# Design of a minibinder against Tail protein

Target, Tail protein: MIGTLGDVAFEVSTDKVLTFQSLRRAGKARYQKHDVISTKPVLEFVGDDLDEIPLTIRLDATKGVNVIGEITRLRDYKTNGERLTLIMGGNVLGDFVIESADDTWERVTNRGQPIVASVSLSLIESVI

Starting minibinder: SMLRKLIRKAKTAQDLYDRIKEKTDEAIKSGDKDAINEVFVAVILLIMIYFHNIEKAEKAGEDDELNEERFEYIEKLQELGYRLADKLNQ

Structure prediction before any mutation:
């Protein structure tokens, strides 16, 4: 799935949002036919940060991405409190501000430059 | 947002799902594409939150019962998402 957050283009690292592809867990759940009725508190399911939307994006230099440049741009967005439109698969999901951005370098060159990185974002909805 | 309001009103995970399903049914019956899109965004955002919390719990080595329930609600939410997307494409 292709998306954008502001001017940053990305592929969604989890491609399951609009597809029915939970095969590794699907056998048990499908045979139960969604008969689970959970009485557990909603906060156990959604977490204690009700206003935050998590997004993890993957940056890959082998696909022509300037990994350091995009990480820097995301950090600048956060520092400046910029209002960013989130679009996924052609669907506008809303306008957000980056609350946190944590990058993890998954592959580096022998000189320590990132080839592949993941950025874990927490987004807060911005209301105009 | 719609999702934030629904989460604040819901007491349990099932209650949250029931409220979203009600909004889905109402929006589809209305034929109002703006209303349908609002519910669709709420559905997608909740699916993203559940996937995130599944990953967080797996990394923490936590019991998988809660994650199995999250997966089941993801599947139910995906069914609602397909219904909403079909109407948006008409």
């Amino acid at each position: 799935m292709i998306g954008t957050l502001g001017d940053v283009a990305f592929e969604v690292s989890t491609d399951k949002v609009l597809t029915f592809q939970s095969l590794r867990r699907a056998g048990k759940a499908r045979y139960q036919k969604h008969d689970v009725i959970s009485t557990k508190p909603v906060l156990e399911f959604v977490g204690d940060d009700l206003d935050e939307i998590p997004l993890t994006i993957r940056l890959d230099a082998t696909k022509g991405v300037n990994v350091i440049g995009e990480i820097t741009r995301l950090r600048d967005y956060k520092t400046n409190g910029e209002r960013l439109t989130l679009i996924m698969g052609g669907n506008v999901l809303g306008d957000f501000v980056i609350e946190s951005a944590d990058d993890t370098w998954e592959r580096v060159t022998n000189r320590g430059q990132p080839i592949v990185a993941s950025v874990s974002l927490s987004l807060i909805e911005s209301v105009i | 947002s719609m999702l934030r309001k629904l989460i604040r009103k819901a007491k349990t995970a099932q209650d949250l799902y029931d409220r979203i399903k009600e909004k889905t049914d109402e929006a589809i019956k209305s034929g109002d594409k703006d209303a349908i899109n609002e519910v669709f965004v709420a559905v997608i955002l909740l699916i993203m939150i559940y996937f995130h919390n599944i990953e967080k719990a797996e990394k923490a080595g936590e019991d998988d019962e809660l994650n199995e329930e999250r997966f089941e609600y993801i599947e139910k939410l995906q069914e609602l998402g397909y219904r909403l997307a079909d109407k948006l494409n008409q």

All structures and effects on binding were computed rather than measured, and may be mistaken.

## 1. Arg8, Glu55, Glu58 and Glu72

Changing binder Arg8 to Phe, Glu55 to Leu, Glu58 to Gly and Glu72 to Val was disfavored by the calculation. Glu58 had formed a salt bridge with target Arg24, and Glu72 had rested against target Val36. The candidate could not be placed reliably on the target, leaving its contacts uncertain, and no single change could be blamed. The starting design was retained.

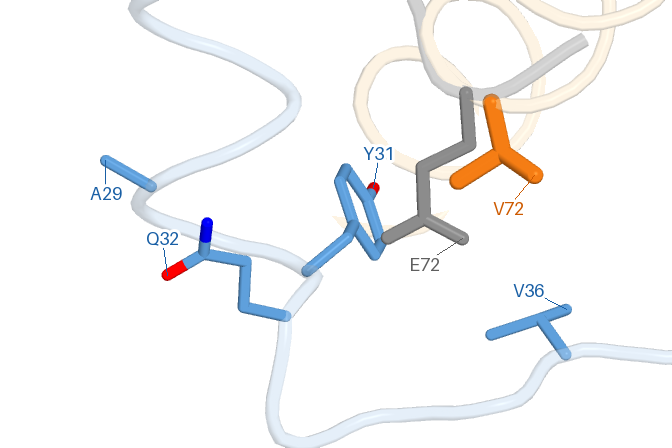
Glu72 to Val with target Ala29, Tyr31, Gln32 and Val36, showing the old side chain in gray, the new one in orange and target residues in blue. The close-ups each come from a single predicted structure, whose polar contacts are dashed; the text goes by what most predictions agree on, which may be fewer bonds.

## 2. Ile47

Computed binding went up when binder Ile47 was changed to Leu. Both side chains lay against target Val17 from helix 3, so leucine's different branching may have suited this hydrophobic spot better. The contacts did not explain the gain, and elsewhere binder Gln14 lost its backbone hydrogen bond to target Ser38. Leu47 was carried forward.

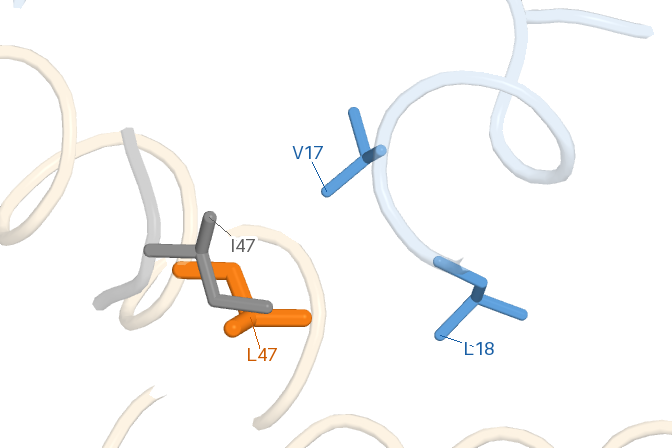
Ile47 to Leu, with target Val17 and Leu18.

## 3. Tyr50, Phe51, Tyr82 and Ala85

Together, binder Tyr50 to Met, Phe51 to Gln, Tyr82 to Arg and Ala85 to Lys were predicted to be beneficial. In helix 3, Met50 preserved the contact with target Phe45, while position 51 moved from target Phe20 to Thr14 and Val17. In helix 4, position 82 transferred its packing and hydrogen bond from target Leu18 to Phe20, and Lys85 had no stable partner in this model. The gain could not be assigned to one change, and all four were kept.

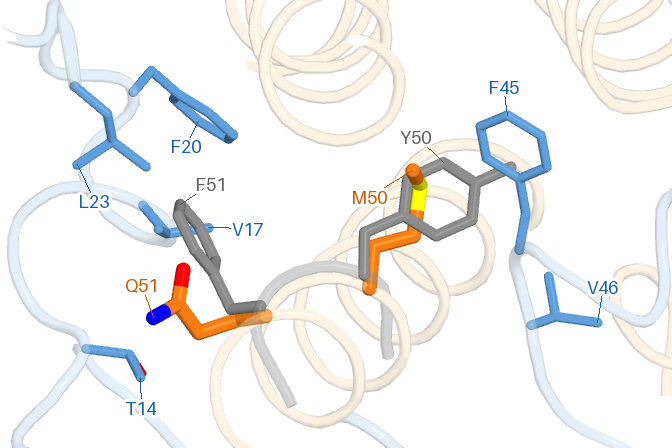
Phe51 to Gln and Tyr50 to Met, with target Thr14, Val17, Phe20 and Phe45.

## 4. Arg4

Binder Arg4 to Val gave a predicted loss against the best design so far. The arginine, in helix 1, had formed a salt bridge with target Asp51, whereas valine only grazed target Glu125. A short, uncharged side chain probably could not complement this acidic patch, and Arg4 stayed.

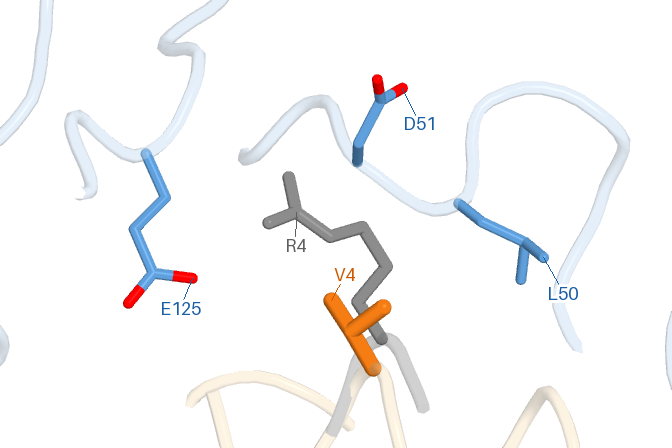
Arg4 to Val, with target Leu50, Asp51 and Glu125.

## 5. Phe71

The calculation favored changing binder Phe71 to Tyr. The phenylalanine, in helix 4, had contacted target Leu23 and Arg25. Tyrosine stayed against Arg25 and both touched and hydrogen-bonded to target Ser22, suggesting that a ring bearing a hydroxyl suited this polar surface. This candidate became the best design so far.

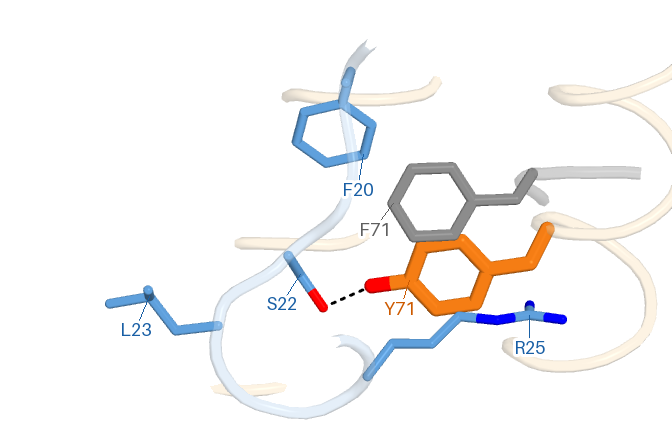
Phe71 to Tyr, with target Ser22, Leu23 and Arg25.

## 6. Ile49

Binder Ile49 to Met was predicted to be neutral. From helix 3, isoleucine had only skimmed target Val46 and Pro54, and methionine added an equally faint contact with target Glu52. The longer chain apparently found no pocket to fill, and it was not adopted.

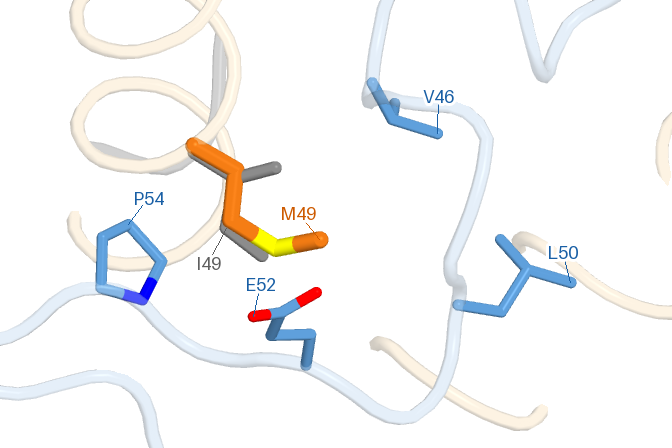
Ile49 to Met, with target Val46, Glu52 and Pro54.

## 7. Ala10, Thr12, Asp64 and Lys85

Changing binder Ala10 to Tyr, Thr12 to Ala, Asp64 to Gln and Lys85 to Tyr left computed binding about level. In the loop after helix 1, position 10 remained marginal to target Val42, and Ala12 kept target Thr39 but lost Lys40.

In the best design so far, Asp64 formed salt bridges with target Arg24 and Lys28, while Lys85 now paired with target Asp15 and hydrogen-bonded to Thr14. Their replacements made only glancing contacts, so the level outcome was unexplained. None of the changes was kept.

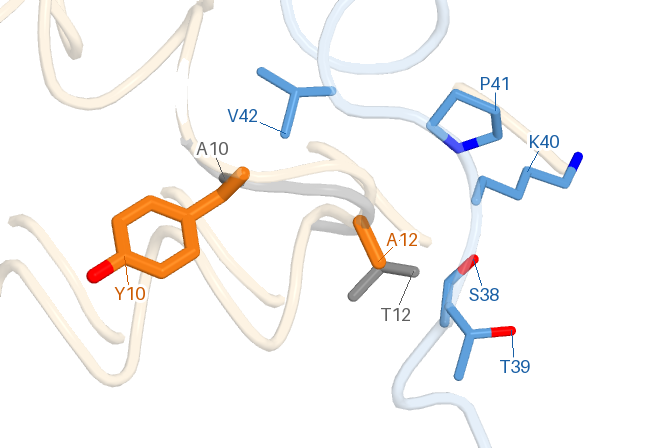
Thr12 to Ala and Ala10 to Tyr, with target Thr39, Lys40 and Val42.

## 8. Tyr73

Binder Tyr73 to Gln was neither favored nor disfavored by the calculation. The tyrosine, in helix 4, had hydrogen-bonded to the backbone of target Ser38 and leaned on Phe45, which glutamine scarcely reached. These interactions seemed dispensable, although Tyr73 was retained.

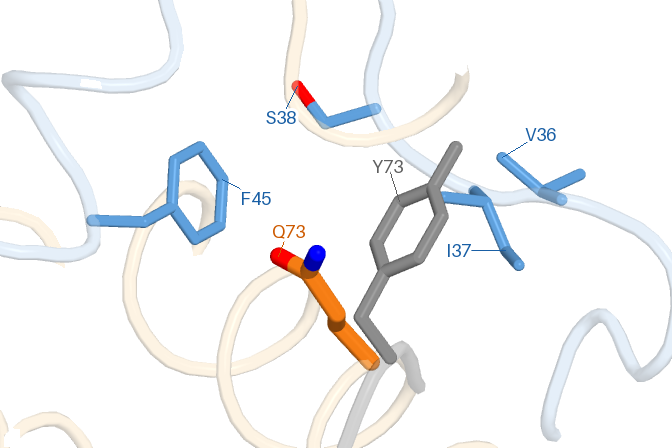
Tyr73 to Gln, with target Ser38 and Phe45.

## 9. Ser1, Met50, His52 and Gln78

A large predicted loss followed from binder Ser1 to Leu, Met50 to Tyr, His52 to Met and Gln78 to Thr. Positions 1 and 52 still met target Leu93 and Pro54, respectively, and Tyr50 sat more firmly against target Phe45 and Val46. In helix 4, Thr78 kept contact with target Leu18 but lacked glutamine's hydrogen bonds to the backbone of Val17, Leu18 and Phe20. Threonine's shorter reach was a plausible cause, though it was not tested alone. The candidate was discarded.

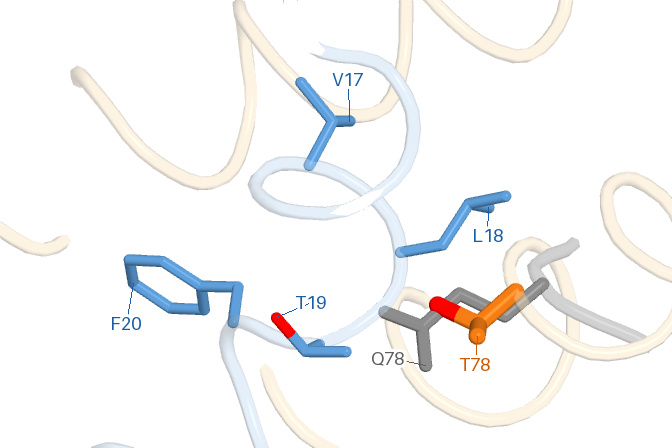
Gln78 to Thr, with target Val17, Leu18 and Phe20.

## 10. Arg4

Computed binding went down sharply when binder Arg4 was changed to Met. Methionine settled against target Leu50, giving up the salt bridges that arginine made with target Asp51 and Glu125. Since both a short and a long nonpolar replacement were disfavored, the positive charge was probably what mattered. Arg4 was again retained.

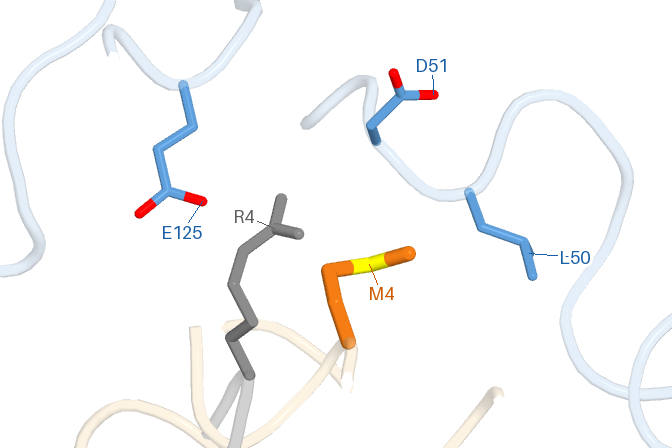
Arg4 to Met, with target Leu50, Asp51 and Glu125.

## 11. Glu58

Binder Glu58 to Tyr was inferior by the score. The glutamate, in helix 3, had hydrogen-bonded to target Ser22 and lain along Arg24. Tyrosine touched both but made no hydrogen bond. Losing that bond, or the negative charge beside the arginine, may have been responsible, and the change was dropped.

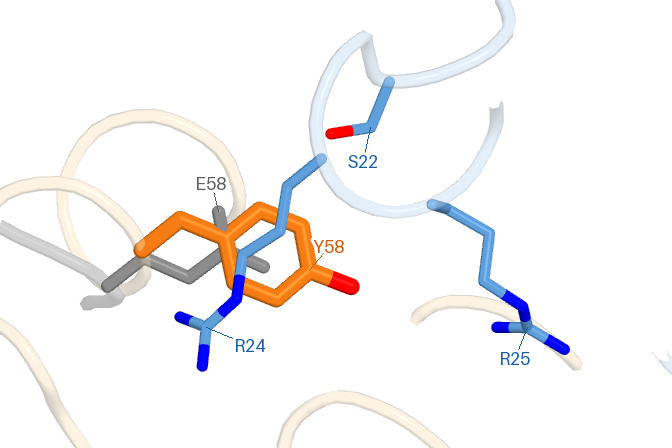
Glu58 to Tyr, with target Ser22, Arg24 and Arg25.

## 12. Leu46

Changing binder Leu46 to Lys made little difference to computed binding. The leucine, in helix 3, had rested on target Val46, whereas lysine only brushed Phe45 and Val46. The binder also shifted, and its Lys11 and Thr12 lost their contacts with target Thr39, Lys40 and Val42. Why this carried no clear penalty was not evident, and Leu46 stayed.

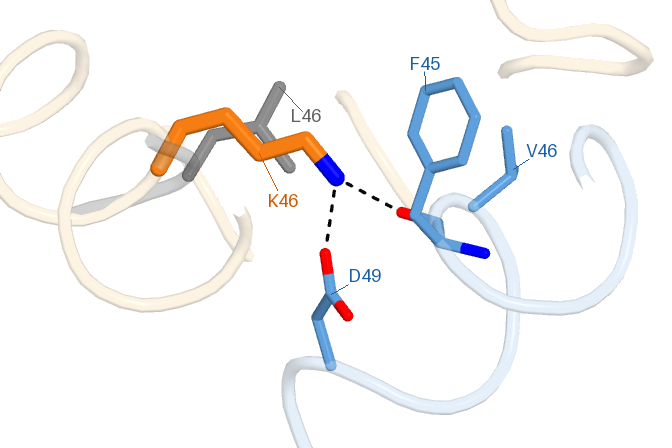
Leu46 to Lys, with target Phe45, Val46 and Asp49.

## 13. Phe40

Binder Phe40 to Tyr was predicted to be deleterious. The helix 3 ring had sat against target Met1 and Thr14, but tyrosine lay against target Phe20 and Asn91 instead. The added hydroxyl may have been poorly accommodated at the original site. Phe40 was kept.

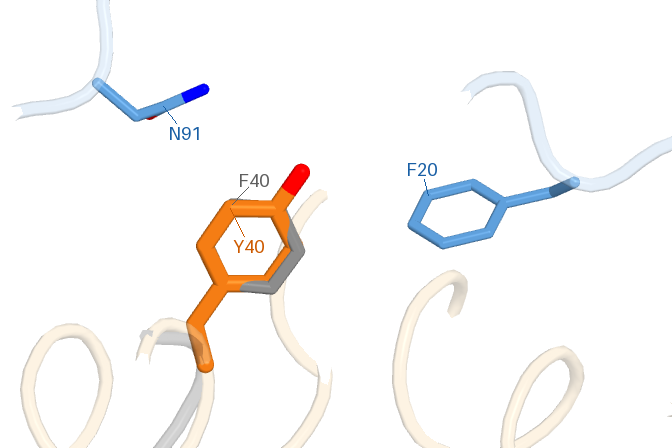
Phe40 to Tyr, with target Phe20 and Asn91 and the old binder superimposed on the new pose.

## 14. Lys85

On its own, binder Lys85 to Tyr was strongly disfavored by the calculation. The hydrogen bond to target Thr14 and the salt bridge with Asp15 gave way to a faint contact with target Asn91. Losing these polar interactions may have caused the drop, but candidate 7 had lost them too and was neutral, so the cost appeared to depend on the accompanying changes. Lys85 remained.

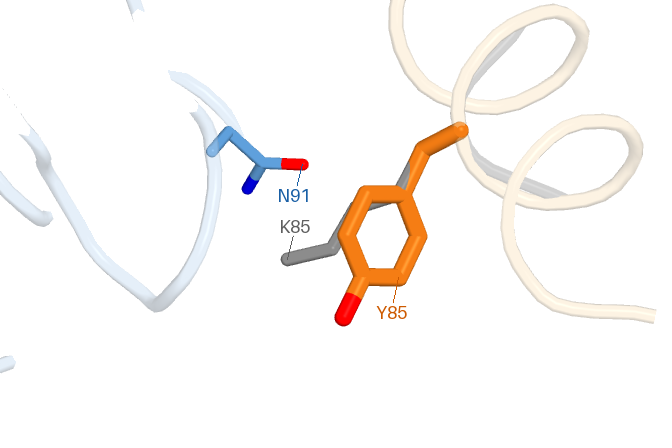
Lys85 to Tyr, with target Asn91 and the old binder superimposed on the new pose.

## 15. Lys76

Binder Lys76 to Ala produced no clear predicted gain or loss. The lysine, in helix 4, had hardly reached target Val36, and alanine was similarly marginal to target Ile37. The position appeared peripheral, and the change was not carried forward.

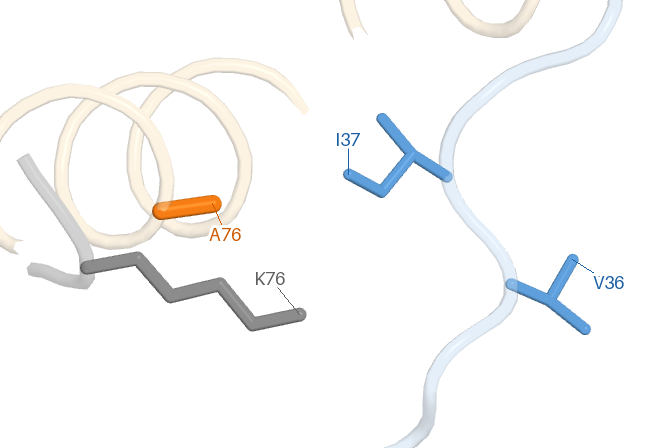
Lys76 to Ala, with target Val36 and Ile37.

## 16. Glu58

Changing binder Glu58 to Asp probably lowered computed binding. Aspartate preserved the charge but no longer engaged target Ser22 or Arg24, and binder Tyr71 lost its contact with target Arg25. Together with the tyrosine result, this suggested that position 58 needed the reach and geometry to hydrogen-bond to Ser22. Glu58 was retained.

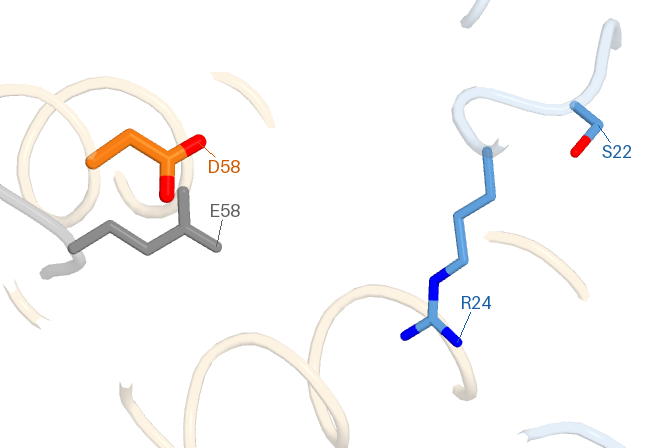
Glu58 to Asp, with target Ser22 and Arg24.

## The resulting design and the target's preferences

Candidate 5 was the best overall, with a large predicted gain over the start. It carried Ile47 to Leu, Tyr50 to Met, Phe51 to Gln, Phe71 to Tyr, Tyr82 to Arg and Ala85 to Lys, and its interface was modelled with confidence.

Final sequence: SMLRKLIRKAKTAQDLYDRIKEKTDEAIKSGDKDAINEVFVAVILLLMIMQHNIEKAEKAGEDDELNEERYEYIEKLQELGRRLKDKLNQ

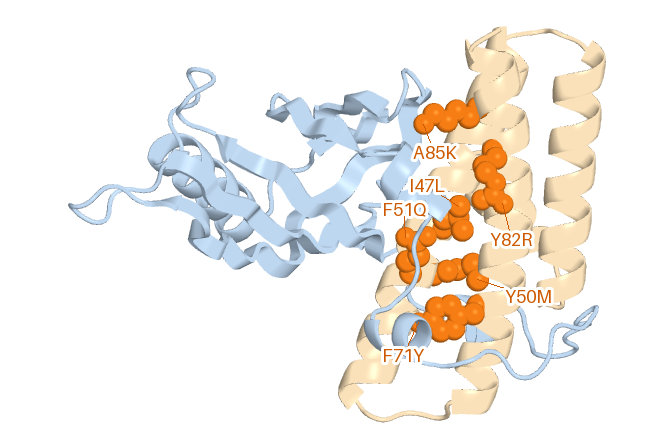
The final complex, with the target in pale blue, the binder in pale orange and side chains that differ from the start as orange spheres.

The predictions favored positive binder residues opposite the target's acidic ones: Arg4 facing Asp51 and Glu125, and Lys85 facing Asp15. Around target Ser22, Arg24 and Arg25, they favored long side chains able to hydrogen-bond, namely binder Glu58 and Tyr71. Binder Gln78 may serve a similar role along the backbone of target Val17, Leu18 and Phe20, though that evidence came from a combined change.

Nonpolar side chains were preferred at binder Phe40, against target Met1 and Thr14, and at binder Leu47, against target Val17. Binder positions 46, 49, 73 and 76 tolerated the replacements tried, so not every modelled contact was essential.

Overall, the predictions favored preserving these charge pairs, hydrogen bonds and nonpolar contacts. They argued against nonpolar residues at binder position 4, tyrosine at 40 or 58, tyrosine as a lone change at 85, and probably the shorter aspartate at 58.